Nanobody mutations at a surface of NrdI

The most distinctive residue of this site on the target, Protein NrdI, was one with no side chain: a glycine in a helix, with valine, methionine and phenylalanine nearby. Beside the helix ran a strand and a loop that mixed nonpolar and charged residues. Every structure and every effect on binding described here was computed, and none was measured in a laboratory.

Target sequence: MSTTTPGAPAGTARQDPGPPEQDGPLVVYFSSVSENTHRFVTKLGCRAVRLPLHTGDEPPVVDEPYVLVAPTYGRPNGSGAVPPQVVRFLNREVNRRHLLGVIGAGNTNFGDHFCLAADKIAAKCDVPVLYRFELMGTEEDVRNVTRGMEQFWRQCMQLRA

Starting nanobody: EVQLVESGGRLVRTGGSLRLSCAASGFTFSPFSMGWFRQAPGKEREVVAAIENFFGSTTHASFVKGRFTISRDNAKNTVYLQMNSLKPEDTAVYYCAAVGLFNLKRRENYEYWGQGTQVTVSS

Modelled complex:
């Protein structure tokens, strides 16, 4: 796993270390106080931006390509499925234009509304749903997403170049 | 040039099994999704199963769920359709198709098609 942590390398005795790698996959995600989504994203080991928990906080600006990991919220009938924090983030055009795809974090207790937030975001933003997992994900989910993300990201970046 | 070449279609008895293969070549970038479609005489082409190339997600039409399984061999750029418990209603020409990565934002028109392989299921 390459580190993709942004920023210049820390100062060393060497005067000019190579530039840090900043082209690795970036995940933007929202996670409630349960932190299921946070735990999943942490296991991926990629660059990540966590959206603020409180709806009153200003969403960050992410002016570079990313994949969104979003849980499904709301009532069992499907209303309110997309977390307000995600809605506010994507309402900023700079954020929306860089979205490459959505990964859904869900709960099978929602039945037909499993990962509904990801479906709604994908339809509205015209991007694919890349993967769906339950709660904090299994080890298999982590392996699938880690491998798939690297390959998907690489080809997306080649297309955009 | 992109080519999708299906193989494996033949005559089988009801209840039998068959595996279809689709070899893909000529892609500059890996396709986002590949799938199997079928067309019976006098009917429209319908989706049977699809597999997403990067993350491995699969979908199957409800009329084949539990009987057919789509899979992919990453090393060979080949997609398979394992067909079990075949019924006469499964008789059709089966087509392999793919969606390119650069058309991802245009929603779902399969861009590349094979020539098809005939599956015939007898009583």

Numbering ran sequentially along each chain, not by an antibody scheme. In the starting model, the binder's CDR2 loop placed F55 against target L130, Y131, V145, G148 (that glycine), M149 and F152, and F54 against target Q151, F152 and Q155. From CDR1, F29 and S30 met the target helix around Q155, while F32 lay on target P128 and L130. From CDR3, L101 and F102 both reached target L159. Each step was made on, and compared with, the best design so far, called the reference.

Step 1 was F54S/R107K, and its predicted binding outlook was negative. Binder F54 had rested on the target helix, while R107 in CDR3 had only grazed target D126. The variant could not be placed reliably. Trading a broad aromatic ring for a small hydroxyl group was the likelier cause, though the two mutations were not separated. The start remained the reference.

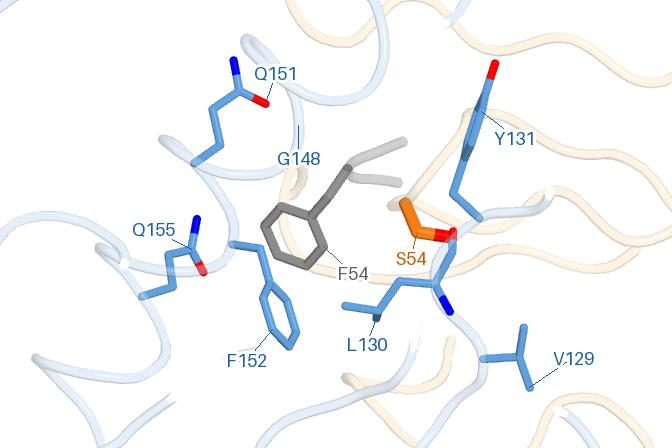
F54S overlaid on the earlier pose near target Q151, F152 and Q155, with the old side chain gray, the new one orange and target residues blue. These views use one predicted model apiece and draw its polar contacts as dashes; a bond that most other predictions lack is treated as absent in the text.

Step 2, the F55W change, seemed to hurt predicted binding. The binder's phenylalanine had occupied the largely nonpolar patch around target G148, and with tryptophan no dependable binding mode emerged. A glycine can leave a hollow on a helix face, and this one may have been too small for a double ring. The mutation was dropped.

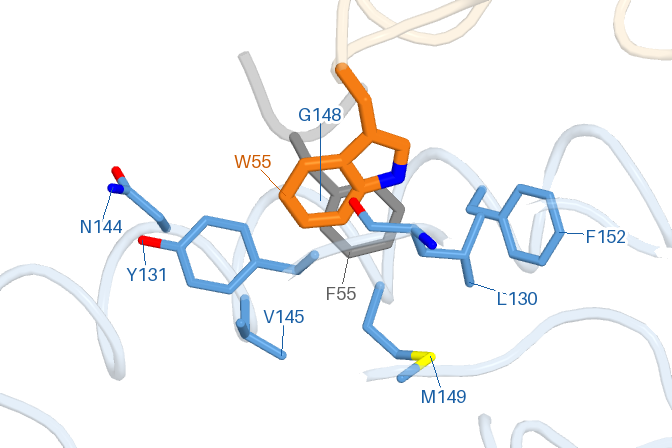
F55W with target L130, Y131, V145, G148, M149 and F152.

In step 3, the expected effect of F102L on affinity was strongly beneficial. In CDR3, F102 had leaned on target L159, whereas leucine lightly brushed target D126, V127 and P128 in a shifted pose. Binder F29 left the helix, but E52 gained contact with target L130, S57 hydrogen-bonded to that residue's backbone, and L101 reached target C156. Since leucine itself touched so little, the benefit probably came from letting the whole nanobody settle differently. This variant became the reference.

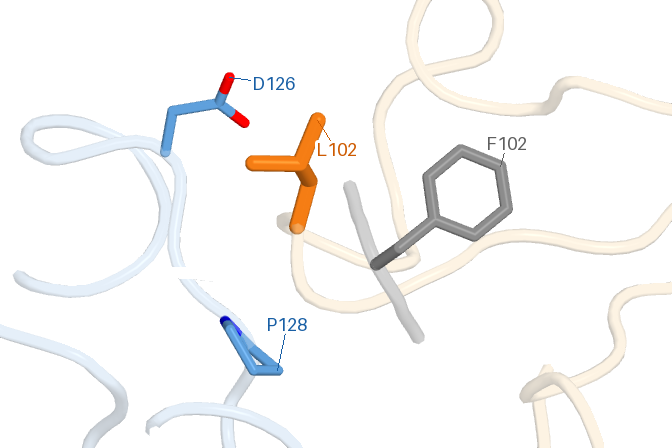
F102L near target D126 and P128, with the old binder laid onto the new pose.

The takeaway for step 4, E52I, was that modelled binding deteriorated sharply. Both side chains at this CDR2 position lay against target L130, so isoleucine might have looked a natural partner. Yet the pose moved: binder F29 and F32 returned to the target, and binder N103 lost its hydrogen bonds to target A122 and D126. The branched side chain may have disturbed how the loops were seated. Glutamate stayed.

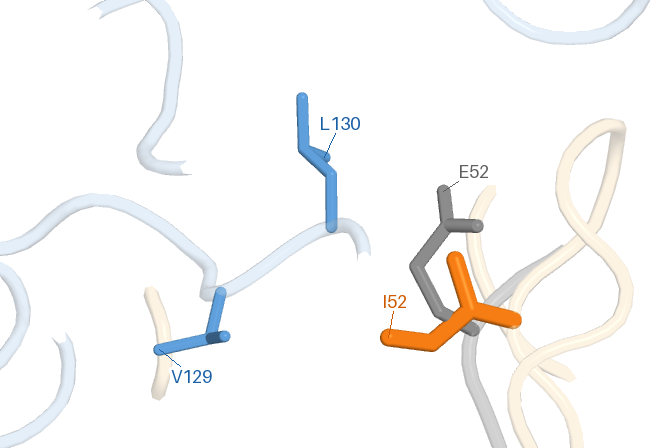
E52I beside target V129 and L130.

For step 5, L102R/L104D, the computed outlook was strongly negative. Binder residue 102 went from skimming the target loop to skimming target L159, and residue 104 gave up target P128 without finding a steady partner. As the pose shifted, binder N103 again lost hydrogen bonds. Charged groups are costly to remove from water, which could explain why they replaced these CDR3 leucines poorly, but neither could be blamed alone. The pair was discarded.

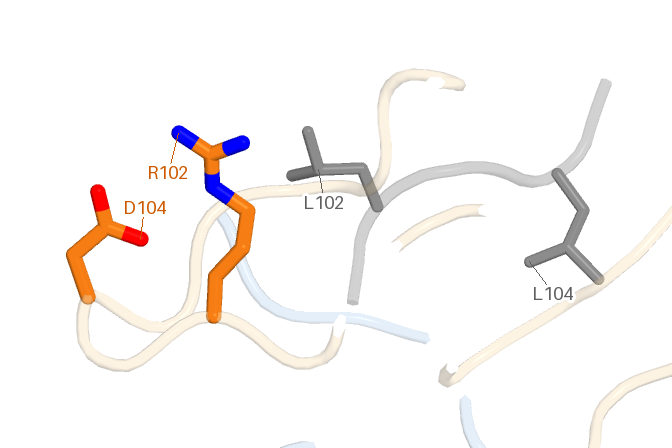
L102R/L104D with the old binder laid onto the new pose and no target residue near enough to draw.

Step 6, S57M/T58W in CDR2, appeared to hurt predicted binding badly. Methionine lay against target Y131 and R132 but lacked the hydrogen bond that serine had made to the backbone of target L130. Tryptophan lost threonine's faint contact with target R132, and binder E52 came away from target L130. The result suggested that small polar residues suited this spot better than added bulk, and the reference was unchanged.

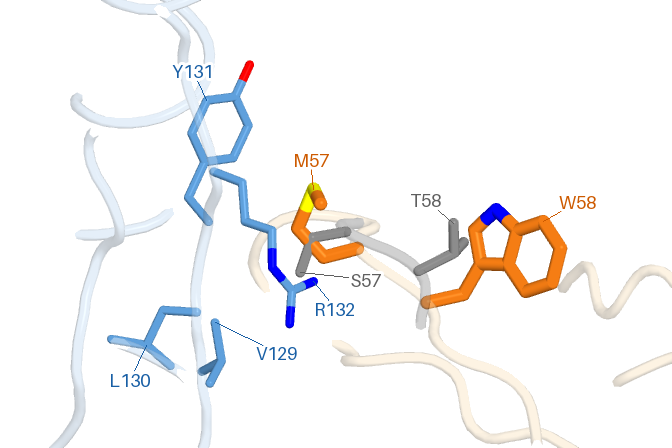
S57M/T58W alongside target V129, L130, Y131 and R132.

In step 7, the modelled effect of N53Q on affinity was severely detrimental. Neither amide at this CDR2 position kept a steady contact with the target, so direct contacts did not explain the result. The pose nevertheless changed, separating binder E52 and S57 from target L130 and bringing binder F29 back to the helix. Asparagine may have supported the shape of its own loop, and it was retained.

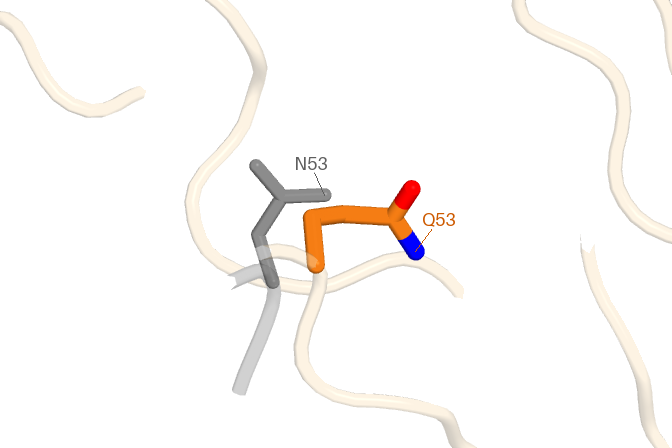
N53Q, with no target residue close enough to be shown.

The takeaway for step 8, G100R, was that predicted binding held about steady. Glycine in the binder's CDR3 had had no lasting partner, and arginine only just reached target L159. There was apparently room for a long side chain, but little to gain from it in this setting. The F102L design remained the reference, still with glycine.

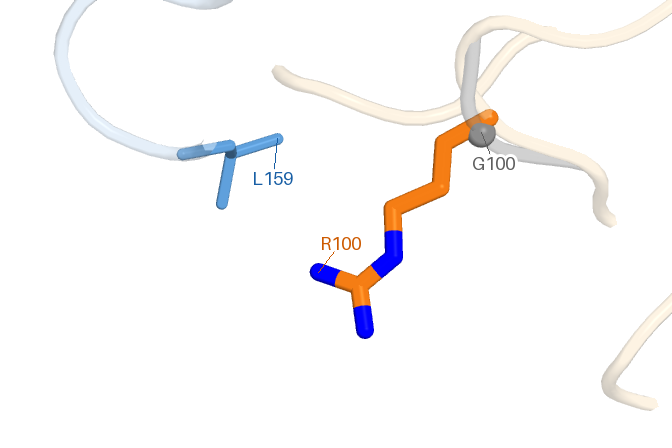
G100R near target L159.

Step 9 was F55Y, with a strongly negative outlook in the prediction. Tyrosine added only a hydroxyl to the binder ring that had sat among target V145, G148, M149 and their neighbours, yet no trustworthy pose remained. A snug nonpolar hollow would offer that group neither space nor a good hydrogen-bond partner, a reading consistent with the tryptophan result. Phenylalanine was kept.

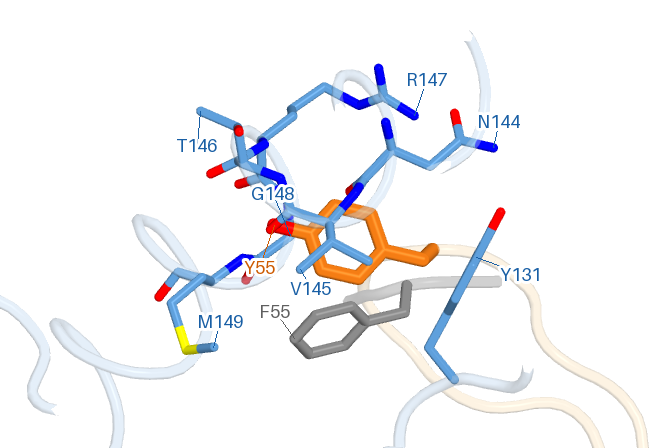
F55Y overlaid on the earlier pose, with target Y131, V145, G148 and M149.

Step 10, the E52L/F55H change, seemed to do great harm to computed binding. Both original CDR2 residues had touched target L130, with F55 also covering the hollow, and the variant's placement was uncertain. Histidine is smaller and more polar than phenylalanine, so it plausibly filled the hollow poorly. However, position 52 had already proved sensitive by itself, and either mutation could have contributed. Neither was carried forward.

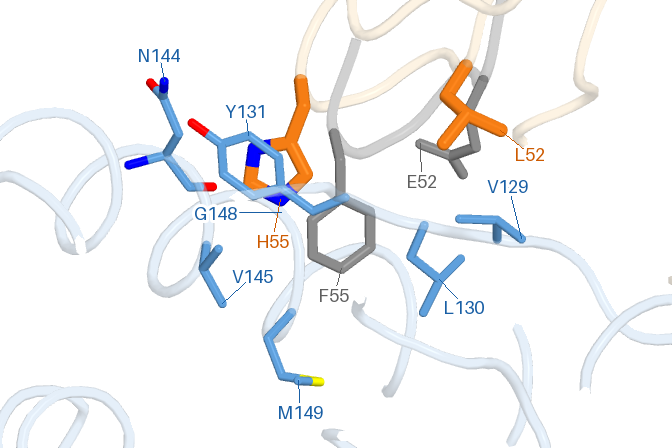
E52L/F55H overlaid on the earlier pose, with target L130, Y131, V145, G148 and M149.

In step 11, the expected effect of F32Y/F54G on affinity was highly detrimental. Binder F32 had made no steady contact in the reference, whereas F54 had covered target Q151, F152 and Q155. No convincing complex was obtained. Glycine removed that cover and probably loosened CDR2, echoing step 1, although a cost from the CDR1 tyrosine could not be excluded. The reference stood.

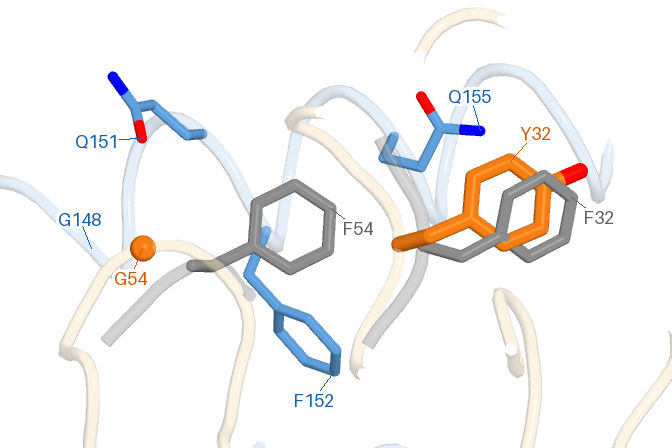
F32Y/F54G overlaid on the earlier pose, with target G148, Q151, F152 and Q155.

The takeaway for step 12, P31D/G100R, was that predicted binding improved. Neither original residue had held on to the target. Now D31 in CDR1 hydrogen-bonded through its backbone to target Q155, and R100 lay against target L159, presumably using the nonpolar stem of its side chain. Binder F54 gained target G148 and binder S57 gained target Y131, while binder L101 lost target F152.

Because G100R alone had been neutral, P31D evidently made the difference, perhaps by freeing a backbone that proline had restrained. Whether it needed the arginine was not tested. Both mutations joined F102L in the new reference.

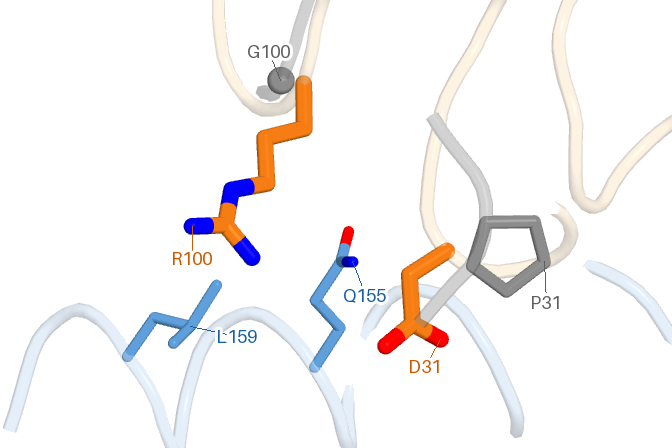
P31D/G100R with target Q155 and L159.

For step 13, D31L/F55L, the modelled outlook was very unfavourable. The mutations replaced the binder residue bonded to target Q155 and the ring beside target G148, and the nanobody no longer had a well-defined position. Leucine is nonpolar but lacks a flat aromatic face, so it may have fitted the hollow poorly. The accompanying change at position 31 left that interpretation open, and both mutations were set aside.

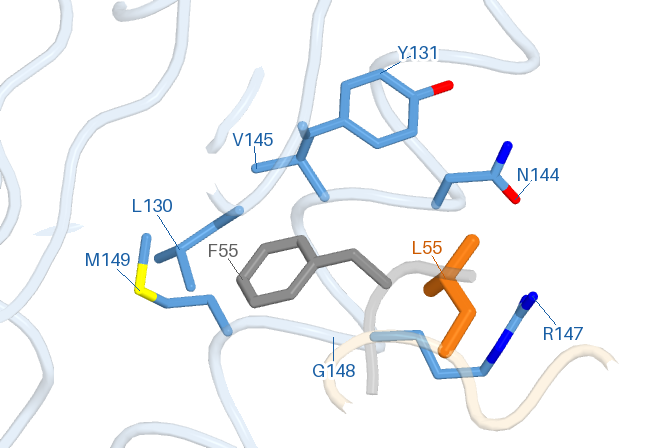
F55L with target L130, Y131, V145, G148 and M149.

Step 14, D31L/R100E, appeared to weaken predicted binding greatly. Binder D31 and R100 had met target Q155 and L159, and their replacements gave no reliable pose to inspect. One mutation removed a charge and the other reversed one, possibly unsettling the loops beside the helix. D31L was shared with step 13, which made it a suspect without isolating it. The reference was retained.

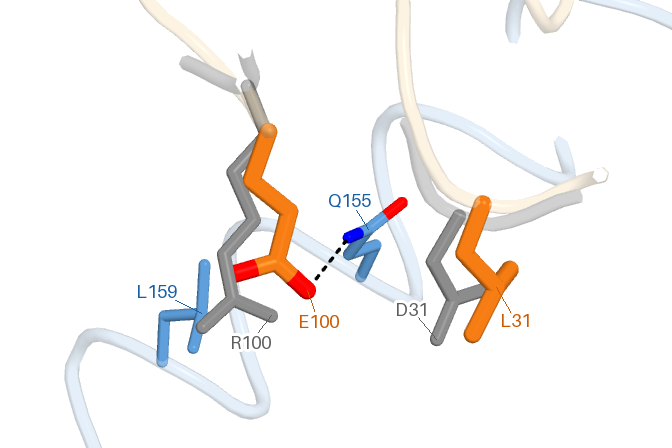
D31L/R100E with target Q155 and L159.

In step 15, the computed effect of F54G/L102G on affinity was strongly detrimental. Binder F54 had spanned target G148, Q151, F152 and Q155, while L102 had lightly touched the target loop. The variant could not be positioned with confidence. Lost packing and extra flexibility in CDR2 and CDR3 were both plausible causes, and the pair was rejected.

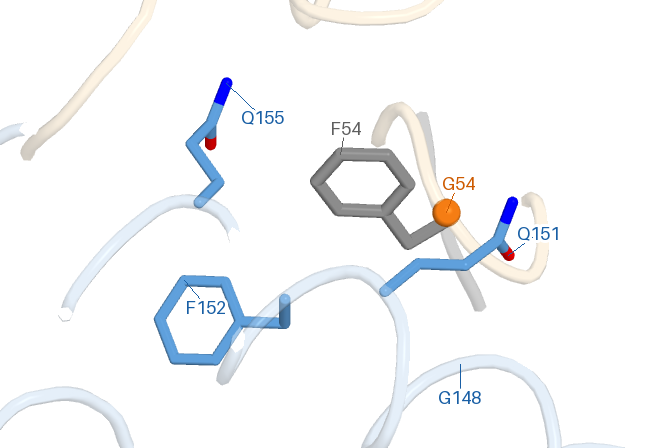
F54G overlaid on the earlier pose, with target G148, Q151, F152 and Q155.

The best design overall was that of step 12, carrying P31D/G100R/F102L. Its predicted binding was far better than that of the start, and its interface was modelled with confidence.

Final nanobody: EVQLVESGGRLVRTGGSLRLSCAASGFTFSDFSMGWFRQAPGKEREVVAAIENFFGSTTHASFVKGRFTISRDNAKNTVYLQMNSLKPEDTAVYYCAAVRLLNLKRRENYEYWGQGTQVTVSS

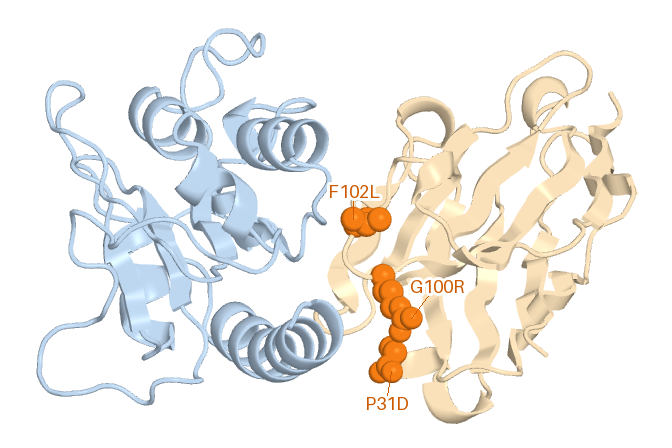
The whole final complex, with the target pale blue, the binder pale orange and the side chains of P31D/G100R/F102L as orange spheres.

Taken together, the predictions favored a binder with an aromatic centre: phenylalanine at 55 beside target G148, and another at 54 along the helix, although 54 was only ever changed in pairs. Around these they favored polar CDR2 residues, with E52 and S57 at target L130 and N53 retained despite its lack of contacts. Binder T59, never varied, hydrogen-bonded to target R132.

In CDR3, the favored arrangement had leucine at 102, L101 on the helix and L104 on target P128. Binder N103 hydrogen-bonded to the target backbone, while binder R106 formed a salt bridge, and N109 a hydrogen bond, with target D126. Aspartate at 31 together with arginine at 100 added contacts at target Q155 and L159. The predictions disfavored larger or more polar rings at 55, and variants that stripped the ring from 54, added bulk at 57 and 58, charged 102 and 104, or made 52 nonpolar.